The target is a peptidyl-prolyl cis-trans isomerase from Actinomycetota.

Target sequence: MEAVSATSGQKPEIEFPDGPPPADLVITDLVVGDGAEAVPGGTVEVHYVGVEFDTGDEFDSSWGRGESIEFPLRGLIQGWQDGIPGMRVGGRRQLVIPPEQAYGPAGGGHRLSGKTLIFVIDLLATR

Starting minibinder sequence: QMSYYEQFKRIMKELEEMFGDDPEMQELIEYLKKQFNEGGLEEQFKMVQKLMKFLEEAKKEKSQ

Predicted complex (target, then binder):
């Protein structure tokens, strides 16, 4: 009846906020998980999708490949390193990440330099 | 700690310094830059891991 798992195995549809991109990282729990808590510098197994704030264009997703991915938070873009700790397994979290915590200012040599990014992340496991 | 983006840029600079006059290596470097730019978090992670191993082995050969 109720209490469907926070991560039902379905790729989220991302709702875009009106207005200008936020100046700072915005963390929103769409579903709060009951499991293990991700800690700073830990390893996480996720499904995720990333879109550009301004256009809504998807630039990255684990869902299209059909497999979750496990990687250490160290080394990921700063918005993930700052925004994932405290998330619990079974949860779904949205991050709105300013360029300073992503791929840097415009002109920086990456296709996403200068862009504010929205990620929605399902935490499947952490250690 | 440096992000994989910063690490990738550092590795590319090191490869250019080690092999900068090799046309095949320059083509590889440009290919890698393109792949990193087009890839997502998973590709960035995997590329940096492989490139760090490659760079480590290349440094051993140079020091011999």
């Amino acid at each position: 009846m109720e209490a469907v798992s926070a991560t039902s195995g379905q790729k989220p549809e991302i709702e875009f906020p009106d207005g200008p991109p936020p100046a700072d990282l915005v963390i929103t729990d769409l579903v709060v998980g009951d499991g293990a808590e991700a800690v700073p510098g830990g390893t996480v197994e996720v499904h995720y999708v990333g879109v550009e704030f301004d256009t809504g264009d998807e630039f990255d997703s684990s869902w299209g490949r059909g497999e979750s991915i496990e990687f250490p938070l160290r080394g990921l873009i700063q918005g993930w390193q700052d925004g994932i700790p405290g998330m619990r397994v079974g949860g779904r979290r949205q991050l709105v990440i300013p360029p300073e915590q992503a791929y840097g200012p415009a002109g920086g040599g990456h296709r996403l330099s200068g862009k504010t990014l929205i990620f929605v992340i399902d935490l499947l496991a952490t250690r | 700690q440096m992000s994989y983006y910063e690490q990738f840029k550092r590795i590319m600079k090191e490869l250019e310094e080690m092999f900068g006059d090799d046309p095949e290596m320059q083509e590889l470097i440009e290919y890698l830059k393109k792949q990193f730019n087009e890839g997502g978090l998973e590709e960035q992670f995997k590329m940096v891991q492989k490139l760090m191993k490659f760079l480590e082995e290349a440094k051993k050969e140079k020091s011999q």

All structures and binding effects described here are predicted by computation, and none has been measured.

What does Tyr4Val + Phe36Leu + Glu38Tyr do to the binder? Tyr4 contacts the target's Arg74, Gly75 and Leu76, Phe36 rests on target His110, and the Glu38 backbone hydrogen-bonds to target Arg111.

Result: Predicted affinity decreases, so the starting sequence remains the working design. Leu36 and Tyr38 keep the same partners, but Val4 reaches only target Leu76, suggesting that it covers too little surface.

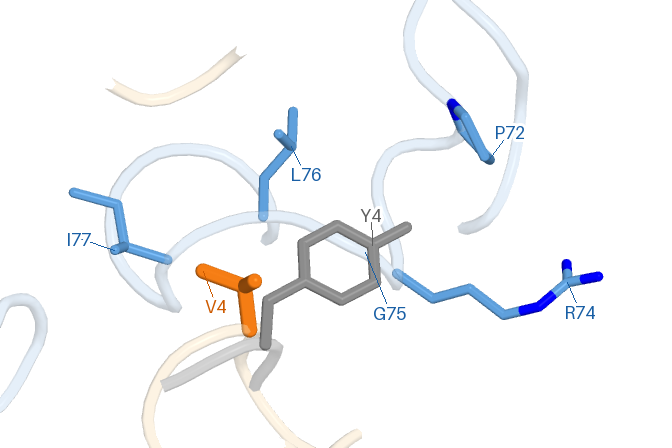
Tyr4Val near target Arg74, Gly75 and Leu76, with the old side chain gray, the new one orange and target residues blue. Here and below, any dashes link polar atoms that lie close in one sampled model; the discussion ignores those that don't recur across predictions.

How does Ser3Tyr + Gly40Arg + Gln44Phe fare? Ser3 grazes target Gly75 and Leu76, Gly40 lies near target Asp60, and Gln44 hydrogen-bonds to target Tyr103.

Result: The mutant is predicted to bind far worse and cannot be placed reliably on the target. Added bulk may contribute, as may phenylalanine's inability to make glutamine's hydrogen bond.

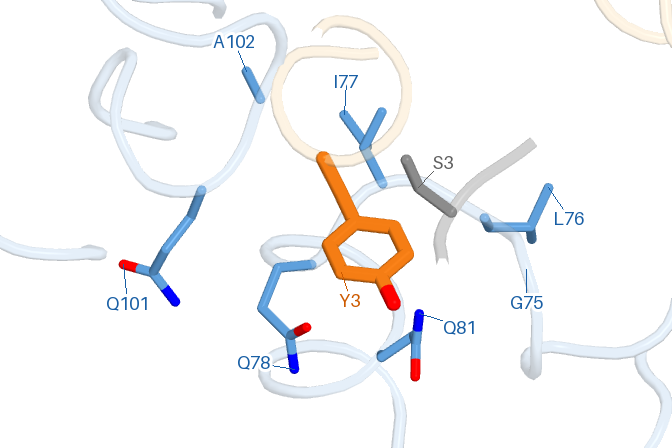
Ser3Tyr overlaid on the working design's pose, near target Gly75 and Leu76.

What follows from Ser3Leu + Tyr4Met + Phe45Lys? Ser3 and Tyr4 sit by target Gly75 and Leu76, while Phe45, in helix 3, lies against target Phe71 and Pro72.

Result: Predicted affinity decreases sharply, with no dependable model of the complex. Charged lysine probably suits that nonpolar patch poorly, though its effect is not isolated.

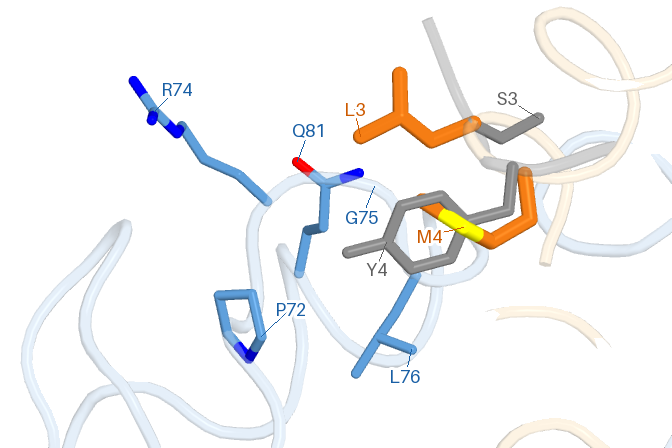
Ser3Leu + Tyr4Met overlaid on the working design's pose, near target Arg74, Gly75 and Leu76.

What about Tyr4Trp? This helix 1 tyrosine leans on target Gly75 and Leu76 and hydrogen-bonds to the target backbone at Arg74 and Gly75.

Result: Predicted affinity increases greatly, and the mutant becomes the working design. Trp4 gives up the Arg74 bond but extends onto target Phe71 and Pro72, while binder Leu41 gains target Leu76. The larger ring likely covers this hydrophobic patch more fully.

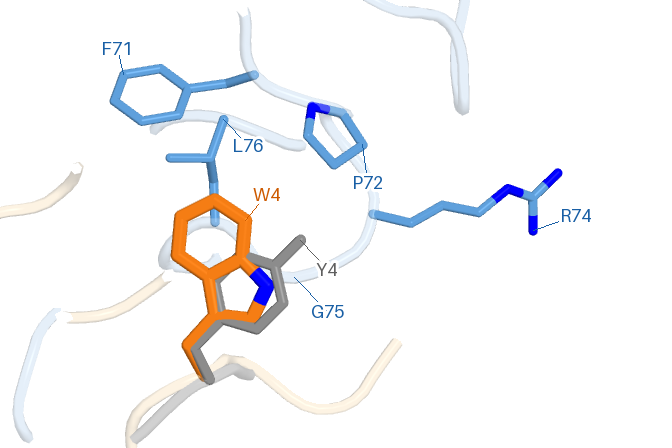
Tyr4Trp with target Phe71, Pro72, Gly75 and Leu76.

How does Asn37Met + Gly40Ser compare? Asn37, in helix 2, touches target His110 and hydrogen-bonds with target Arg111; the loop residue Gly40 skims target Asp60.

Result: It is predicted to bind much worse. Met37 keeps only its backbone bond to Arg111 and its His110 contact, and Ser40 adds little. The loop may also need a backbone shape that serine adopts less readily than glycine.

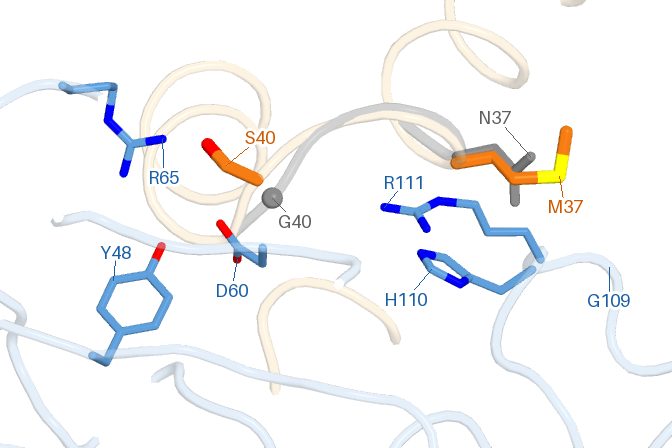
Asn37Met + Gly40Ser with target Asp60, His110 and Arg111.

What is the effect of Glu42Tyr + Glu43Ile in helix 3? Glu42 forms a salt bridge with target Arg65, while Glu43 sits near the similarly charged target Asp60.

Result: Predicted affinity decreases steeply. Tyr42 lies against target Arg65 and Ile69, and Ile43 has no steady partner. Losing the salt bridge probably outweighs any relief of repulsion.

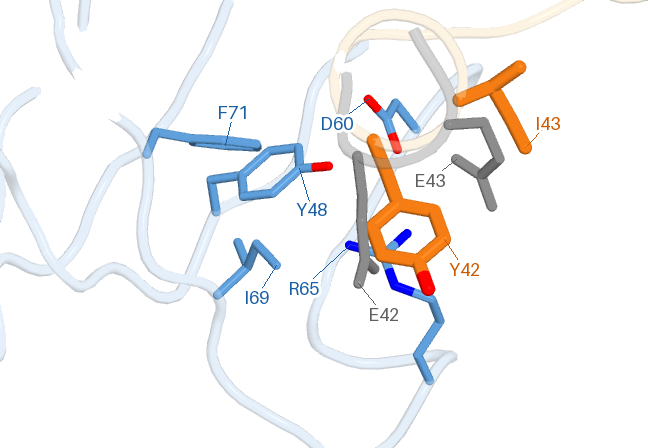
Glu42Tyr + Glu43Ile with target Asp60, Arg65 and Ile69.

What happens with Gln1Thr + Trp4Val? The N-terminal Gln1 touches target Arg74, and Trp4 spans target Phe71, Pro72, Gly75 and Leu76.

Result: The mutant is predicted to bind worse. Thr1 gains a hydrogen bond to target Gln81, but Val4 meets only target Leu76 and Ile77, apparently too small to replace the ring.

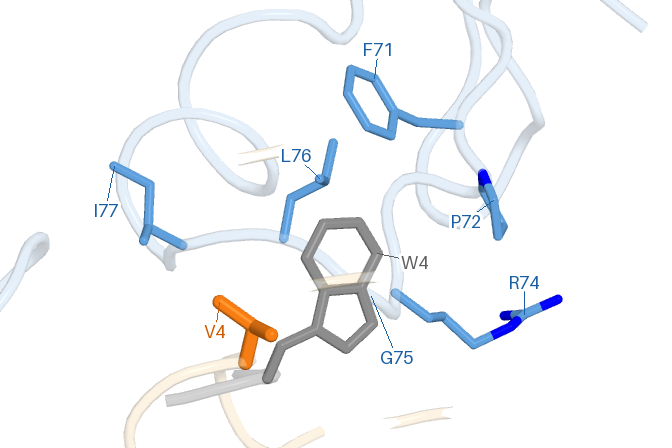
Trp4Val with target Phe71, Pro72, Leu76 and Ile77.

How does the binder respond to Tyr5Glu + Glu38Lys + Leu41Glu? Tyr5 rests on target Tyr103 and His110, Glu38 brushes target Arg111, and Leu41 nestles among target Tyr48, Phe71, Leu76, Trp80 and Phe119.

Result: Predicted affinity decreases greatly, and no reliable binding mode emerges. The cost of burying a charge in Leu41's hydrophobic pocket is a plausible cause.

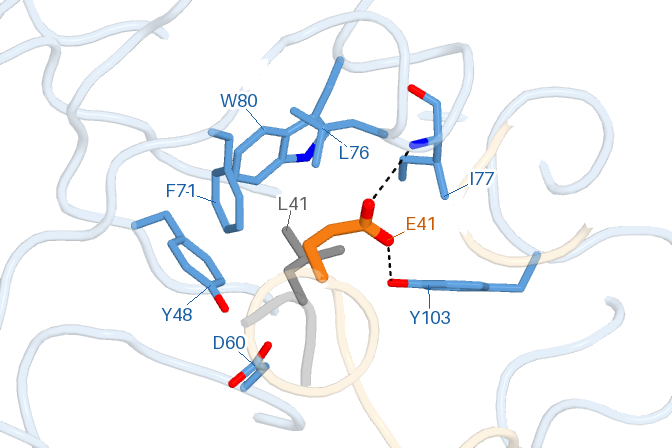
Leu41Glu with target Tyr48, Phe71, Leu76 and Trp80.

What does Asn37Ser + Glu38Asn do? Asn37 hydrogen-bonds with target Arg111, which Glu38 touches only lightly.

Result: Predicted affinity is about unchanged, and the working design stays. Ser37 preserves the hydrogen bonding and Asn38 remains peripheral, which probably explains the tolerance.

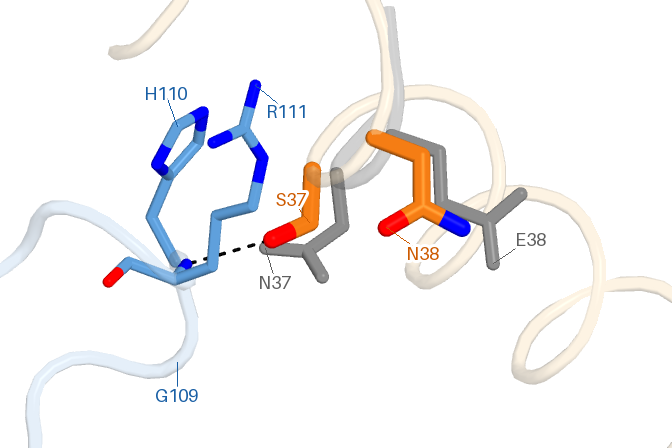
Asn37Ser + Glu38Asn with target Gly109, His110 and Arg111.

Where does Glu38Gln + Gly40Glu + Gln44Asn lead? Glu38 and Gly40 graze target Arg111 and Asp60, respectively, and Gln44 bonds to target Tyr103.

Result: This mutant is predicted to bind far worse, and its placement is uncertain. Glu40 may repel Asp60, and the shorter Asn44 may not reach Tyr103.

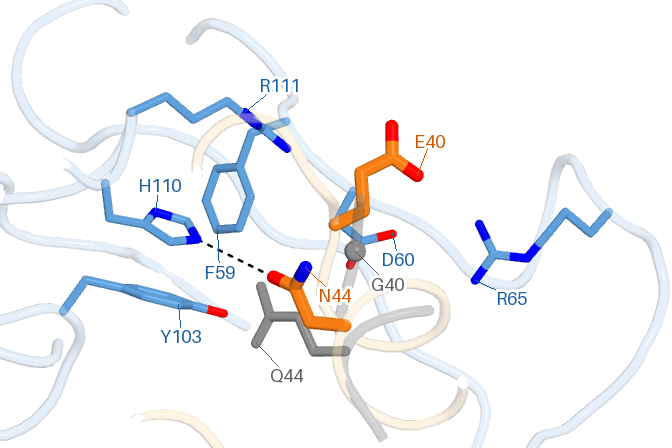
Gly40Glu + Gln44Asn with target Asp60, Tyr103 and His110.

What about Gln44Asp alone? Gln44, in helix 3, both lies against target Tyr103 and hydrogen-bonds to it.

Result: Predicted affinity decreases sharply. Asp44 bonds to target His110 instead, and binder Trp4 slips off target Phe71 and Pro72. Glutamine's length and neutral amide seem to help keep the binder seated.

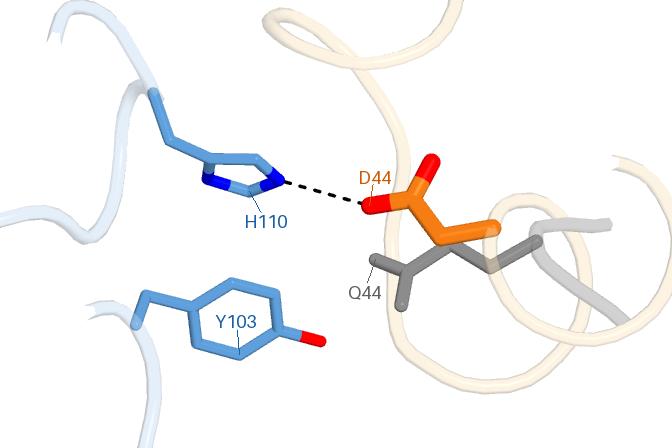
Gln44Asp with target Tyr103 and His110.

How does Phe36Leu + Leu41Glu + Glu42Tyr fare? Phe36 touches target His110, Leu41 fills the target's aromatic pocket, and Glu42 pairs with target Arg65.

Result: It is predicted to bind much worse. Glu41 leaves the pocket's core to hydrogen-bond with target Ile77 and Tyr103, the salt bridge disappears, and Leu36 scarcely reaches His110. Any of these losses could contribute.

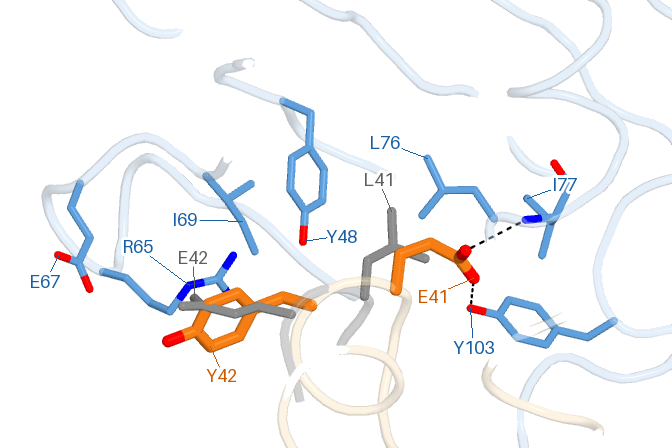
Leu41Glu + Glu42Tyr with target Tyr48, Arg65, Ile77 and Tyr103.

What does the charge reversal Glu38Arg do? Glu38, at the end of helix 2, makes only glancing contact with target Arg111.

Result: Predicted affinity holds roughly steady, and the mutation is not kept. Arg38 bonds to Arg111 through its own backbone, so side-chain charge seems to matter little here.

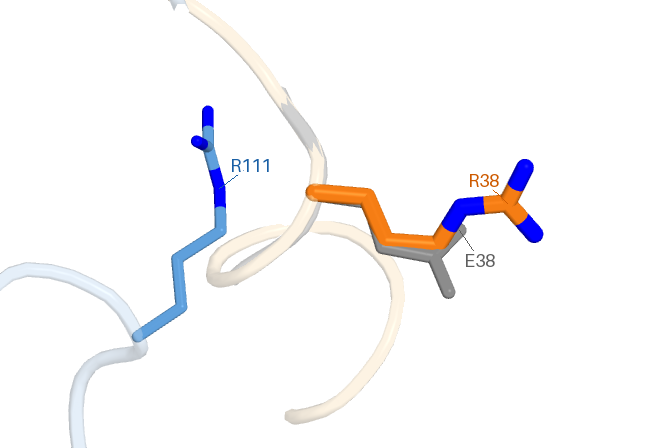
Glu38Arg with target Arg111.

What comes of Phe36Thr? The ring of Phe36, in helix 2, rests against target His110.

Result: There is a large decrease in predicted affinity. Thr36 offers His110 only a backbone hydrogen bond, and binder Trp4 shifts from target Phe71 and Pro72 toward target Ile77 and Tyr103. The phenyl ring probably helps orient the binder.

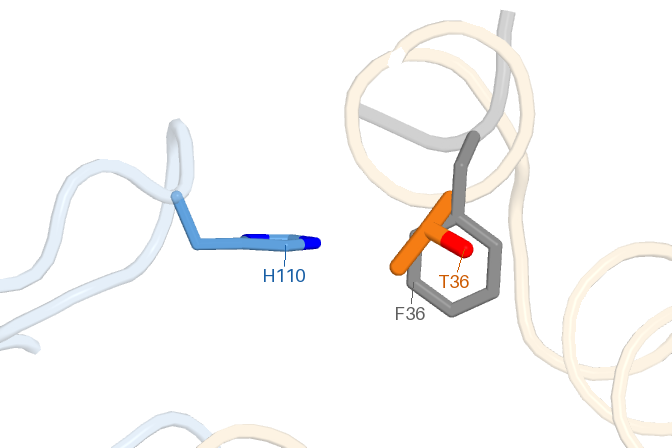
Phe36Thr with target His110.

How does Gln1Ser + Phe45Met compare? Gln1 touches target Arg74, and Phe45 covers target Phe71 and Pro72.

Result: The mutant is predicted to bind better and becomes the working design. Ser1 hydrogen-bonds to the target's Arg74 backbone and Gln81, while Met45 retains Phe71. The new bonds may supply the gain, but neither mutation is tested alone.

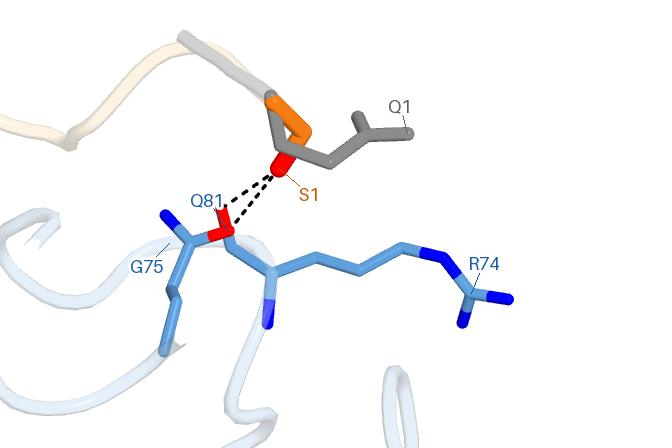
Gln1Ser with target Arg74, Gly75 and Gln81.

What happens with Asn37Ala + Gly39Ala + Gly40Asn? Asn37 contacts target His110 and Arg111, while the loop residues Gly39 and Gly40 skim target Arg111 and Asp60, respectively.

Result: Predicted affinity increases, and all three mutations enter the working design. The Ala37 and Ala39 backbones bond to Arg111 and His110, respectively, and Asn40 settles against Asp60. Binder Glu38 gains a salt bridge with target Arg111, and binder Tyr5 bonds to the target's Tyr103 backbone. The loop may fit more closely, with asparagine tolerating glycine-like backbone shapes, though the credit cannot be divided.

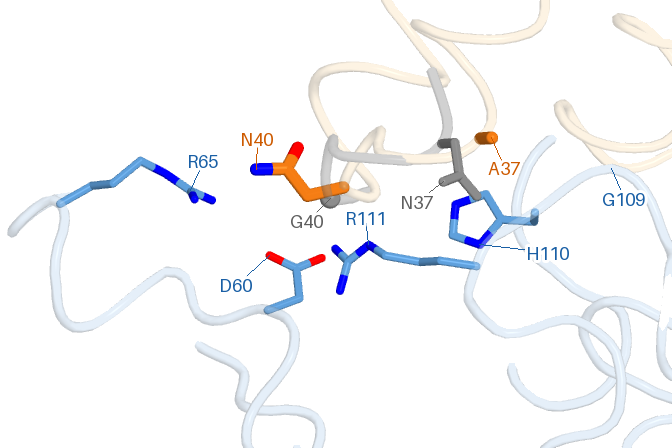
Asn37Ala + Gly40Asn with target Asp60, His110 and Arg111.

The best design overall carries Gln1Ser + Tyr4Trp + Asn37Ala + Gly39Ala + Gly40Asn + Phe45Met and is predicted to bind far better than the start.

Final sequence: SMSWYEQFKRIMKELEEMFGDDPEMQELIEYLKKQFAEANLEEQMKMVQKLMKFLEEAKKEKSQ

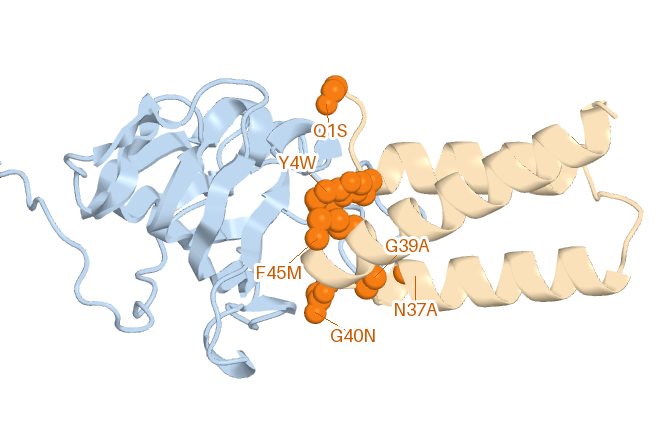
The whole final complex, with the target pale blue, the binder pale orange and side chains that differ from the start as orange spheres.

Against this target, the predictions favor a hydrophobic center ringed by polar contacts. Single mutations give the clearest evidence, supporting tryptophan at binder position 4 across target Phe71 and Pro72, phenylalanine at 36 against target His110, and glutamine at 44 reaching target Tyr103.

Combined mutations suggest leucine at binder position 41 for the aromatic pocket, glutamate at 42 for target Arg65, and a nonpolar residue such as methionine at 45. They also favor serine at 1 and the grouping of Ala37, Ala39 and Asn40, with binder Tyr5 retained against target Tyr103 and His110. Binder position 38 tolerates varied polar side chains.

The predictions disfavor small side chains at binder positions 4 and 36 and a short acid at 44. Less certainly, they also argue against charges at 40, 41 or 45 and against giving up the salt bridge at 42.